Binder design against the mitochondrial inner membrane protease subunit from Saccharomycetales

Target sequence: MSWLKISSYVVRTVCLVHITHAHFYEFTETRGESMLPTLNSVNDYVHVLKWYKDGRDLSIGDCIVAMKPTDPQCRVCKRITGMEGDLILVDPSQNDDEEAFDTFIKVPKGHVWVTGDNLSHSLDSRTYNSIPMGLIKGKIVAANDFNKPLSTLWGFRYITNNFVDETEG

Starting binder sequence: DFRADRFRVIVEQDGEEREAPIRVQGQPLDDEGRILILITVRPNVEGDDYRLRLLYDGREVPIRNEVEVPQ

Here is the predicted structure of the unmutated complex.
């Protein structure tokens, strides 16, 4: 009986870990330069809360994992920089008149605007427009850099909202 | 010298003006002092019949495709 009890607890624990990973939480590697310096280009692992799947309870400035809109077999990590109903004024560098912003773009209902923190090296909503909330798989809340030793908690850091207005100094 | 906190957006509707909440994301390009900028505006008016004015440090910055020149 105690051997069977021990085996039952092991099986239950493994099933709980599996269900948690499948439905509530994911810890996964990221690659790419688009979220520098927030996420390193290699060897970063992100802590993803799947509670926020489908855009649930997200706000502007949250980092997310989503399916790539141009290739649904791939995922991307981006920051939400516009919510439904928001207006986006796009970088004038693509304009013949370099001093004028382009037209504003309204984010449709059920969509978000996403950009990488490294604007110069990010393929994001500036190229493929807003994405449907249904592509969102979760919110990134923390990351580890496993090139760092245990003494730094493997480079653990919280991923914070970058959207803070600066006051005049 | 670029400061993100100096941007303001004014929404004009039916002769009324008010300041809209904004978020600014910017990254300097190191080559020639150019800056990539994205401004998110949360309009605080109903409907689509309004105009936006972008201000930097009190000076108006043109928005290319939104406004025809009024006489």
């Amino acid at each position: 009986m105690s051997w069977l009890k021990i085996s039952s607890y092991v099986v239950r624990t493994v099933c709980l870990v599996h269900i948690t990973h499948a439905h509530f939480y994911e810890f996964t590697e990221t690659r790419g330069e688009s979220m520098l310096p927030t996420l390193n280009s290699v060897n970063d692992y992100v802590h993803v809360l799947k509670w926020y799947k489908d855009g649930r309870d997200l706000s502007i400035g949250d980092c997310i994992v989503a399916m790539k809109p141009t290739d649904p077999q791939c995922r991307v990590c981006k920051r939400i920089t516009g919510m439904e109903g928001d207006l986006i004024l796009v970088d004038p560098s693509q304009n013949d008149d370099e001093e004028a912003f382009d037209t504003f773009i309204k984010v449709p209902k059920g969509h978000v605007w996403v950009t990488g923190d490294n604007l110069s090296h990010s393929l994001d909503s500036r190229t493929y427009n807003s994405i449907p909330m249904g592509l969102i798989k979760g919110k990134i809340v923390a990351a580890n850099d496993f090139n760092k030793p245990l003494s730094t908690l493997w480079g653990f850091r919280y991923i914070t909202n970058n959207f803070v207005d600066e006051t005049e100094g | 010298d670029f400061r993100a906190d100096r941007f303001r957006v004014i929404v004009e509707q039916d002769g009324e003006e008010r300041e809209a909440p904004i978020r600014v994301q910017g990254q300097p390009l190191d080559d020639e002092g150019r800056i990539l900028i994205l401004i998110t505006v949360r309009p605080n008016v109903e409907g689509d019949d309004y105009r936006l004015r972008l201000l930097y440090d009190g000076r108006e910055v043109p928005i290319r495709n939104e406004v025809e020149v009024p006489q």

None of these binders was made or assayed; all structures and effects on binding are computed predictions.

Trial 1 introduced Q25L+L38V+L52Y into the starting binder and was predicted to leave binding about the same. The binder adopted a different pose. Its Q25 had hydrogen-bonded to target T115 and the G116 backbone, which leucine cannot do with its side chain, and L25 instead lay against target I60, F163 and D165. Binder V38 kept target I88 but exchanged T81 and T115 for D86 and F163, while Y52 kept target L87 and traded F104 for K106. The new contacts apparently just offset the old, and the starting design remained the current lead.

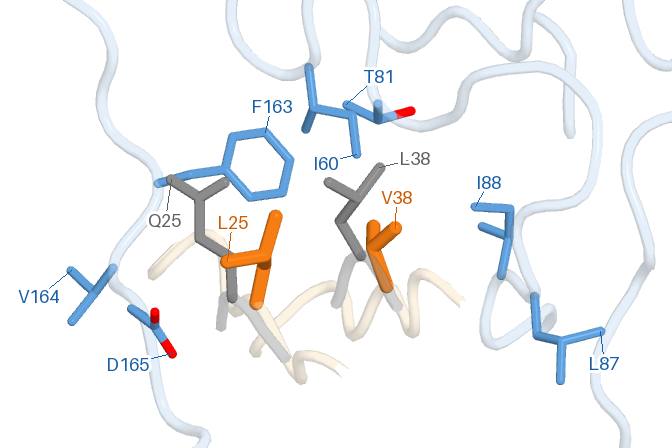
L38V and Q25L near target I60, T81, I88 and F163, with the old binder laid onto the new pose, old side chains in gray, new ones in orange and target residues in blue. Only one of the repeated predictions is pictured each time, with dashes for its possible hydrogen bonds; the discussion ignores those that don't recur across predictions.

Trial 2, R3Q+R23M+L36E, made little difference to the modelled interface and was not kept. Binder position 3 had no lasting target contact either way. M23 covered target I60 and F163 just as arginine had, suggesting that this patch did not need a positive charge. Binder E36 retained target L119, lost S120 and formed a salt bridge with R126.

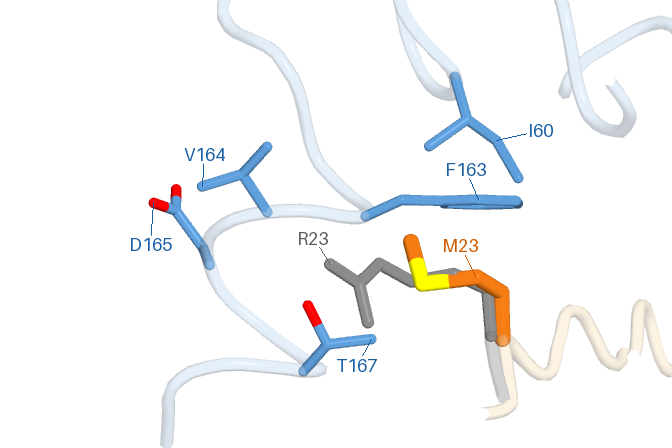
R23M beside target I60 and F163.

In trial 3, R3Q+R6Y+L38F was expected to reduce affinity and was dropped. Binder positions 3 and 6 stayed clear of the target, pointing to L38F as the likely cause. The leucine had nestled among target T81, I88 and T115, whereas phenylalanine turned toward L119 and R126, and binder Q25 lost its hydrogen bonds. A rigid ring probably fitted the original site poorly.

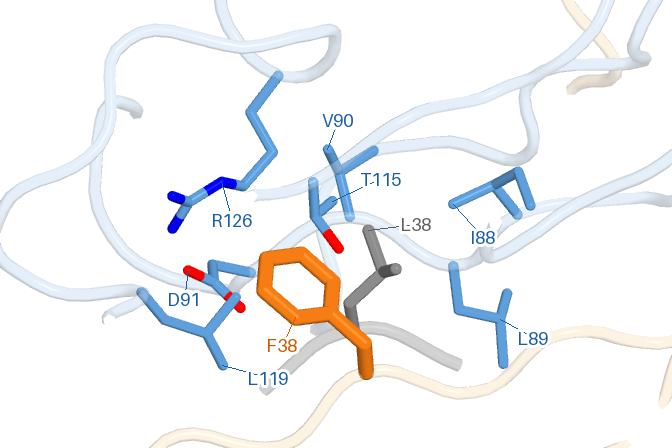
L38F with target I88, T115, L119 and R126.

With Q25E+L36F+L54I in trial 4, the modelled interface deteriorated, and the current lead stood. Binder E25 lacked glutamine's hydrogen-bond donor and only grazed target T115 and L119, while binder Q27 lost its bond to target S120. The hydrophobic mutations broadened their contacts: F36 reached target V90, D91 and R126, and I54 added target L89 to F101. Those gains may not have repaid the lost polar contacts.

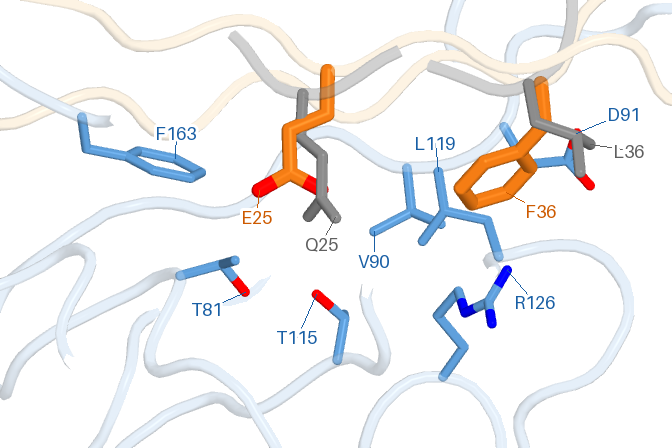
L36F and Q25E among target V90, D91, T115, L119 and R126.

Trial 5 combined L36V+R42I+N65L, which was predicted to weaken binding and was discarded. Binder R42 had formed a salt bridge with target D86, and isoleucine, short and uncharged, scarcely reached that residue. V36 kept target L119 but not S120, and L65 largely lost contact with target T103. Binder Q25 also lost its hydrogen bonds.

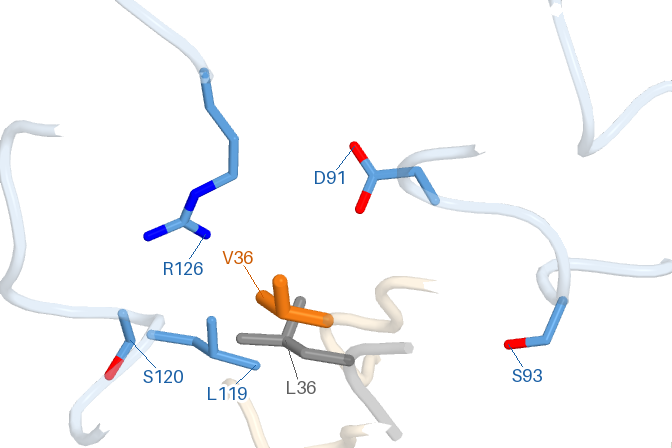
L36V beside target L119 and S120.

Trial 6 tested L36V+P43I, with no appreciable change in expected affinity, and was not carried forward. Binder I43 rested on target L87 as proline had, and the binder's tail gained backbone hydrogen bonds from E68 to target F104 and K106. The losses at V36 and Q25 recurred here without a net penalty, which made R42I or N65L the likelier liability in trial 5, although the new tail contacts could have compensated.

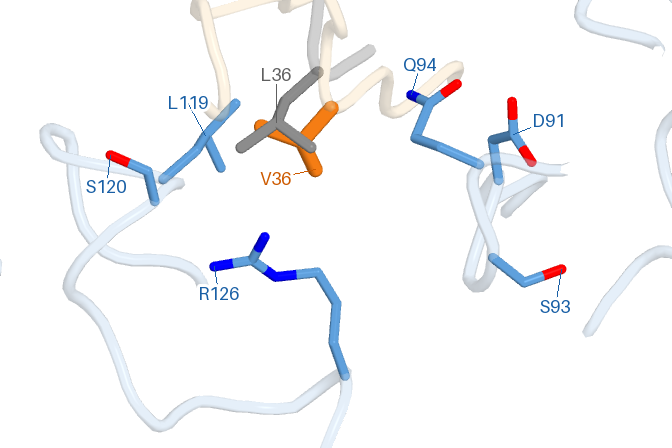
L36V with target D91, L119, S120 and R126.

The mutations of trial 7, R6H+R23K+R42Y, were predicted to weaken binding and were set aside. The pose changed. Binder K23 left target I60 and F163 and only brushed D165 and T167, while Y42 lost the salt bridge to target D86 and found no replacement. Position 6 remained uninvolved. Two anchors disappeared together, so their shares could not be separated.

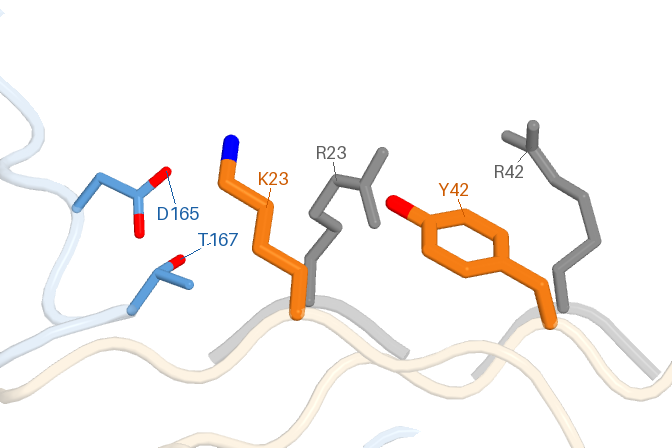
R23K and R42Y with target D165 and T167, the old binder laid onto the new pose.

In trial 8, D5F+I63M+E66Q left the modelled interface about as good as before, and the current lead was retained. Binder positions 5 and 66 went from marginal contact to none. M63 reached target F104, where isoleucine had only skimmed L89 and F101, but binder I37 and I39 lost target F101. Hydrophobic contact seemed to have moved without growing.

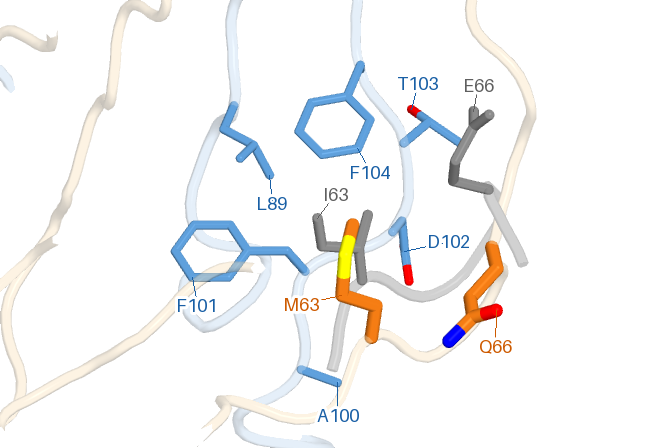
I63M and E66Q near target L89, F101 and F104.

Trial 9, V61I+P62E+N65D, was expected to reduce affinity and was not adopted. Binder I61 largely withdrew from target F101. E62 preserved the backbone hydrogen bond to F101 but lost proline's contact with target A100, and D65 left target T103. Placing two carboxylates near target E99 and D102 may also have caused repulsion.

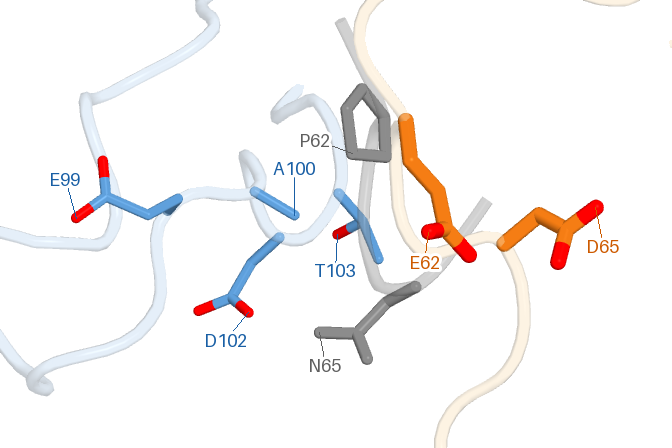
P62E and N65D near target E99, A100, D102 and T103.

Trial 10 made R23F+I37V, which was expected to enhance affinity and became the current lead. Binder F23 met the same target residues as arginine, I60 and F163, and an aromatic ring plausibly suited that nonpolar surface better. The pose shifted: V37 lost its target contacts, including the backbone bond to D91, and binder I39, L54 and V61 left target F101, while Y50 gained target F104. With so many losses, the contacts did not fully explain the gain, and neither mutation was tested alone.

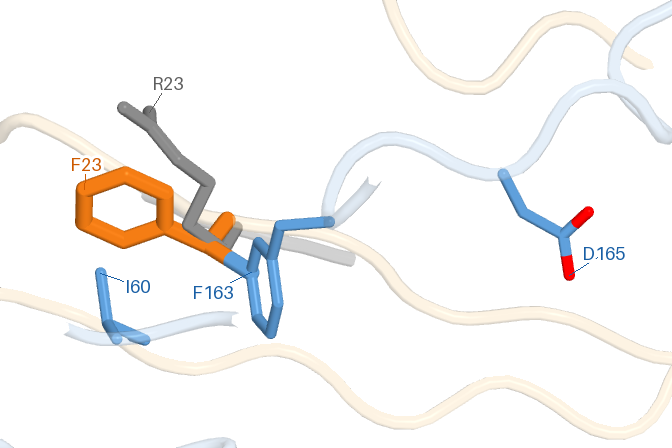
R23F beside target I60, F163 and D165.

Under F23R+Q25L+G26P in trial 11, the modelled interface deteriorated sharply, so the mutations were dropped. Binder R23 still touched target I60 and F163 and added E166, but L25 exchanged its predecessor's hydrogen bonds for contact with F163 alone. The pose shifted, and binder T40, V41 and Y50 each lost a contact. Since Q25L had been tolerated in trial 1, the loss of the ring or the proline at 26 seemed more suspect; proline lacks a backbone NH and can distort a strand.

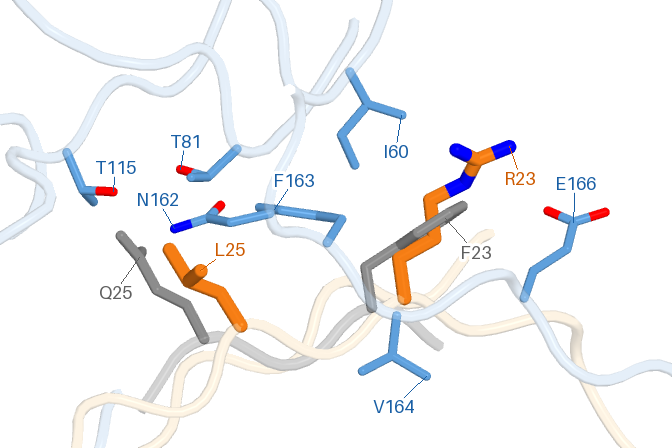
Q25L and F23R with target I60, T115, F163 and E166.

Trial 12, F23Y+Q25V+L52V, was predicted to bind much as the current lead did and did not replace it. Binder Y23 kept a ring against target I60 and F163. V25 gave up hydrogen bonding but touched target L119 and F163, another sign that those bonds were replaceable. V52 kept target F104 and lost L87. In the shifted pose, gains by binder I63 and R64 apparently balanced losses by L38 and Y50.

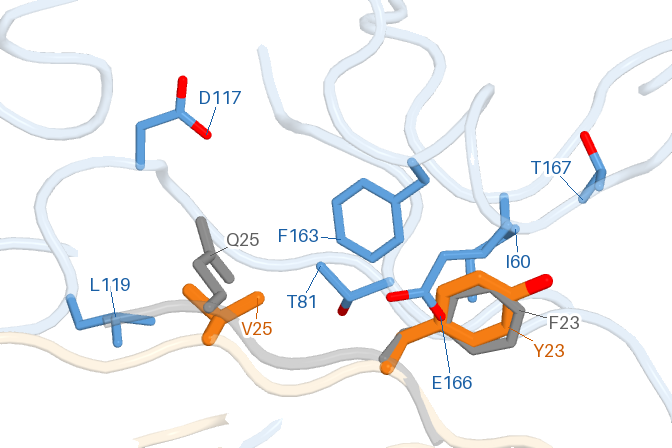
Q25V and F23Y near target I60, L119 and F163.

In trial 13, F23W+T40E+R64F was predicted to weaken binding severely and was rejected. The variant could not be placed reliably on the target, leaving no new contacts to interpret. Binder T40 had sat among target I60, T81, D86 and I88 and hydrogen-bonded to the T81 backbone, so a longer, acidic residue beside D86 was a plausible culprit. The bulk of W23 could also have contributed, while R64 had made only slight contact.

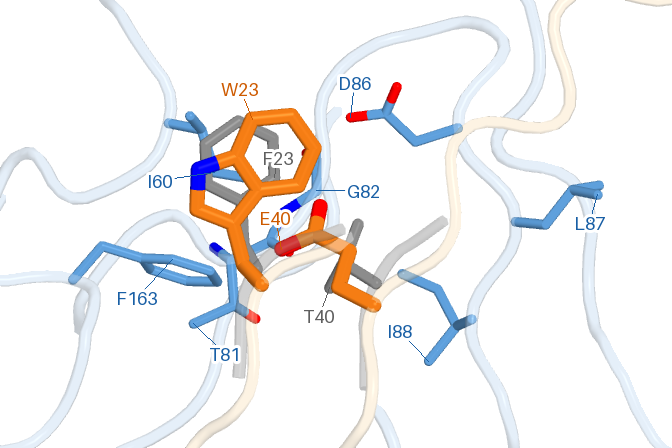
T40E and F23W near target I60, T81, D86, I88 and F163, with the variant laid onto the earlier design's pose.

With L52P+I63V+P70A in trial 14, the modelled interface improved, and this variant became the current lead. Binder P52 preserved contact with target L87 and F104. The smaller V63 added target T103 and F104 to L89 and F101, and A70, with the backbone NH that proline lacks, hydrogen-bonded to the backbone of target K106. As the pose shifted, binder V37 regained its backbone bond to target D91, though a few side-chain contacts were lost elsewhere. Closer seating and extra backbone pairing probably shared the credit.

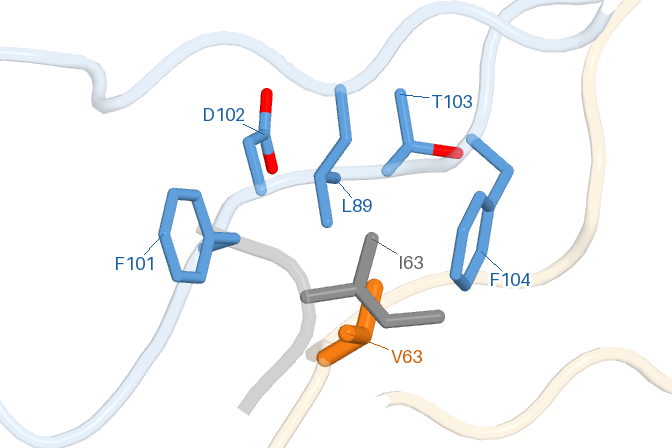
I63V with target L89, F101, T103 and F104, the old binder laid onto the new pose.

Trial 15 introduced L38E+Y50L, which left expected affinity essentially unchanged and was not kept. Binder E38 retained contact with target I88 and T115 and hydrogen-bonded to T81, W113 and T115, so this site could apparently accommodate a flexible polar residue. Meanwhile, binder L50 and P43 lost target L87. That loss, or the cost of stripping water from a carboxylate, may have cancelled the new bonds.

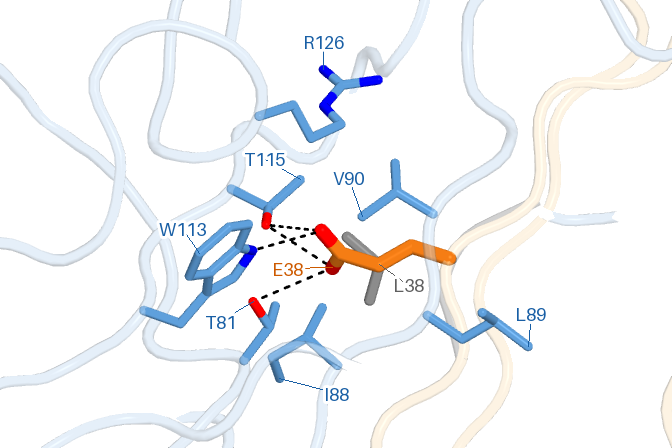
L38E among target T81, I88, W113 and T115.

Trial 16, G26A+N65R+V67I, was predicted to strengthen binding and was carried forward as the current lead. Binder R65 kept the backbone bond to target D102 and replaced asparagine's side-chain hydrogen bond with a salt bridge. I67 settled against target L87, which valine had only grazed. A26 made no lasting contact, and neighbouring Q27 exchanged bonds to target N118 and S120 for one to the D117 backbone. Charge pairing and fuller hydrophobic contact were both plausible contributors.

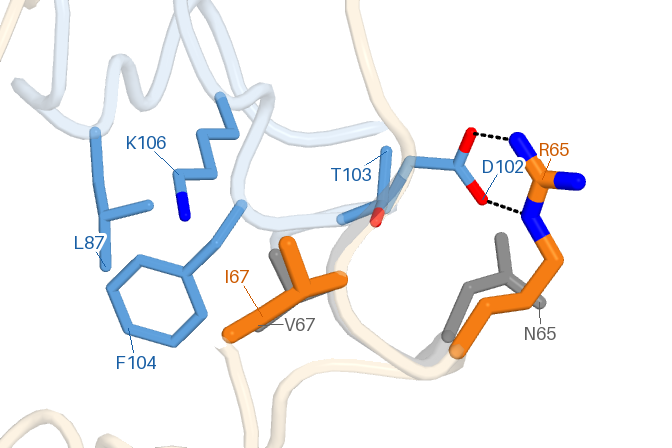
V67I and N65R near target L87, D102 and T103.

In trial 17, L38Y+I39Y was expected to reduce affinity greatly and was discarded. Binder Y38 added target V90 and T115 to T81 and I88, but Y39 lost side-chain contact with target L89, keeping only the backbone bond. Further along the strand, binder V41 and R42 lost close packing with target L87 and D86. As in trial 3, aromatic bulk on this strand seemed to disturb its neighbours, even where the ring itself touched more residues.

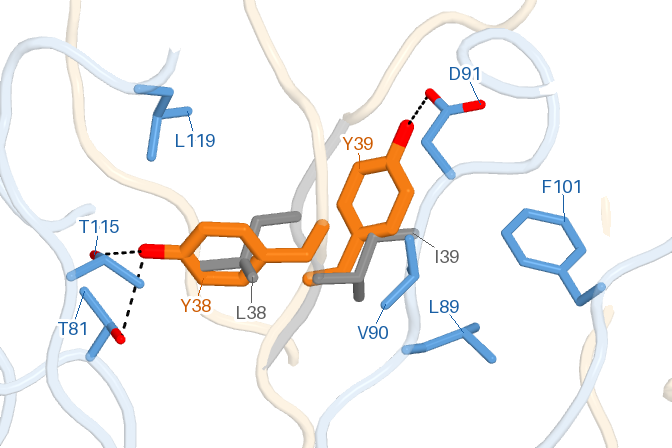
L38Y and I39Y with target T81, L89, V90 and T115.

Trial 18 applied R42N+P52Q+V69I, and the modelled interface deteriorated markedly, leaving the current lead in place. Binder N42 lost the salt bridge to target D86 and the contact with I60. Q52 still touched target L87 and F104, but brought a polar amide to a hydrophobic surface, and I69 lost target P108. Every replacement of R42 had accompanied weaker predicted binding, although none was made alone.

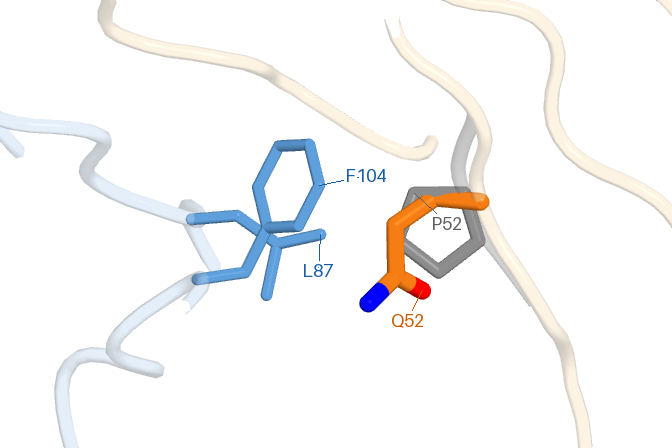
P52Q beside target L87 and F104.

The best design overall came from trial 16 and carried R23F+G26A+I37V+L52P+I63V+N65R+V67I+P70A. Its interface was modelled with confidence, and it was predicted to bind far more strongly than the starting design.

Final binder sequence: DFRADRFRVIVEQDGEEREAPIFVQAQPLDDEGRILVLITVRPNVEGDDYRPRLLYDGREVPVRREIEVAQ

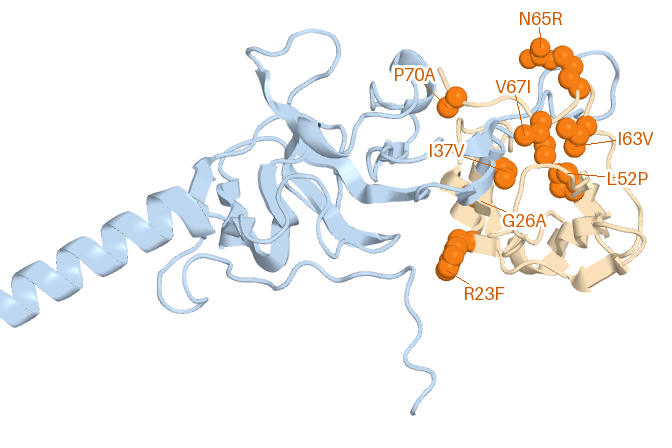
The whole final complex, with the target in pale blue, the binder in pale orange and side chains that differ from the start as orange spheres.

The predictions favored a binder that paired its backbone with the target along two stretches: binder V37, I39 and V41 with target D91, L89 and L87, and binder R64, R65, E68 and A70 with target F101, D102, F104 and K106. Around that pairing, they favored compact nonpolar side chains at binder 39, 41, 52, 63 and 67 to cover target L87, L89, F101 and F104, although tyrosine was tolerated at 52. Phenylalanine or tyrosine at binder 23 suited target I60 and F163. Positive charges were favored opposite the target's aspartates, with R42 facing D86 and R65 facing D102, while binder D48 paired with target K106. Binder 40 was best left as threonine, 38 accepted leucine or glutamate, and 25 and 36 allowed some variety.

The predictions argued against removing R42, putting aromatic rings at binder 38 or 39, placing acids at 40, 62 or 65, or introducing proline at 26 or glutamine at 52. All of these preferences were inferred from combined mutations, so each remains provisional for any single position.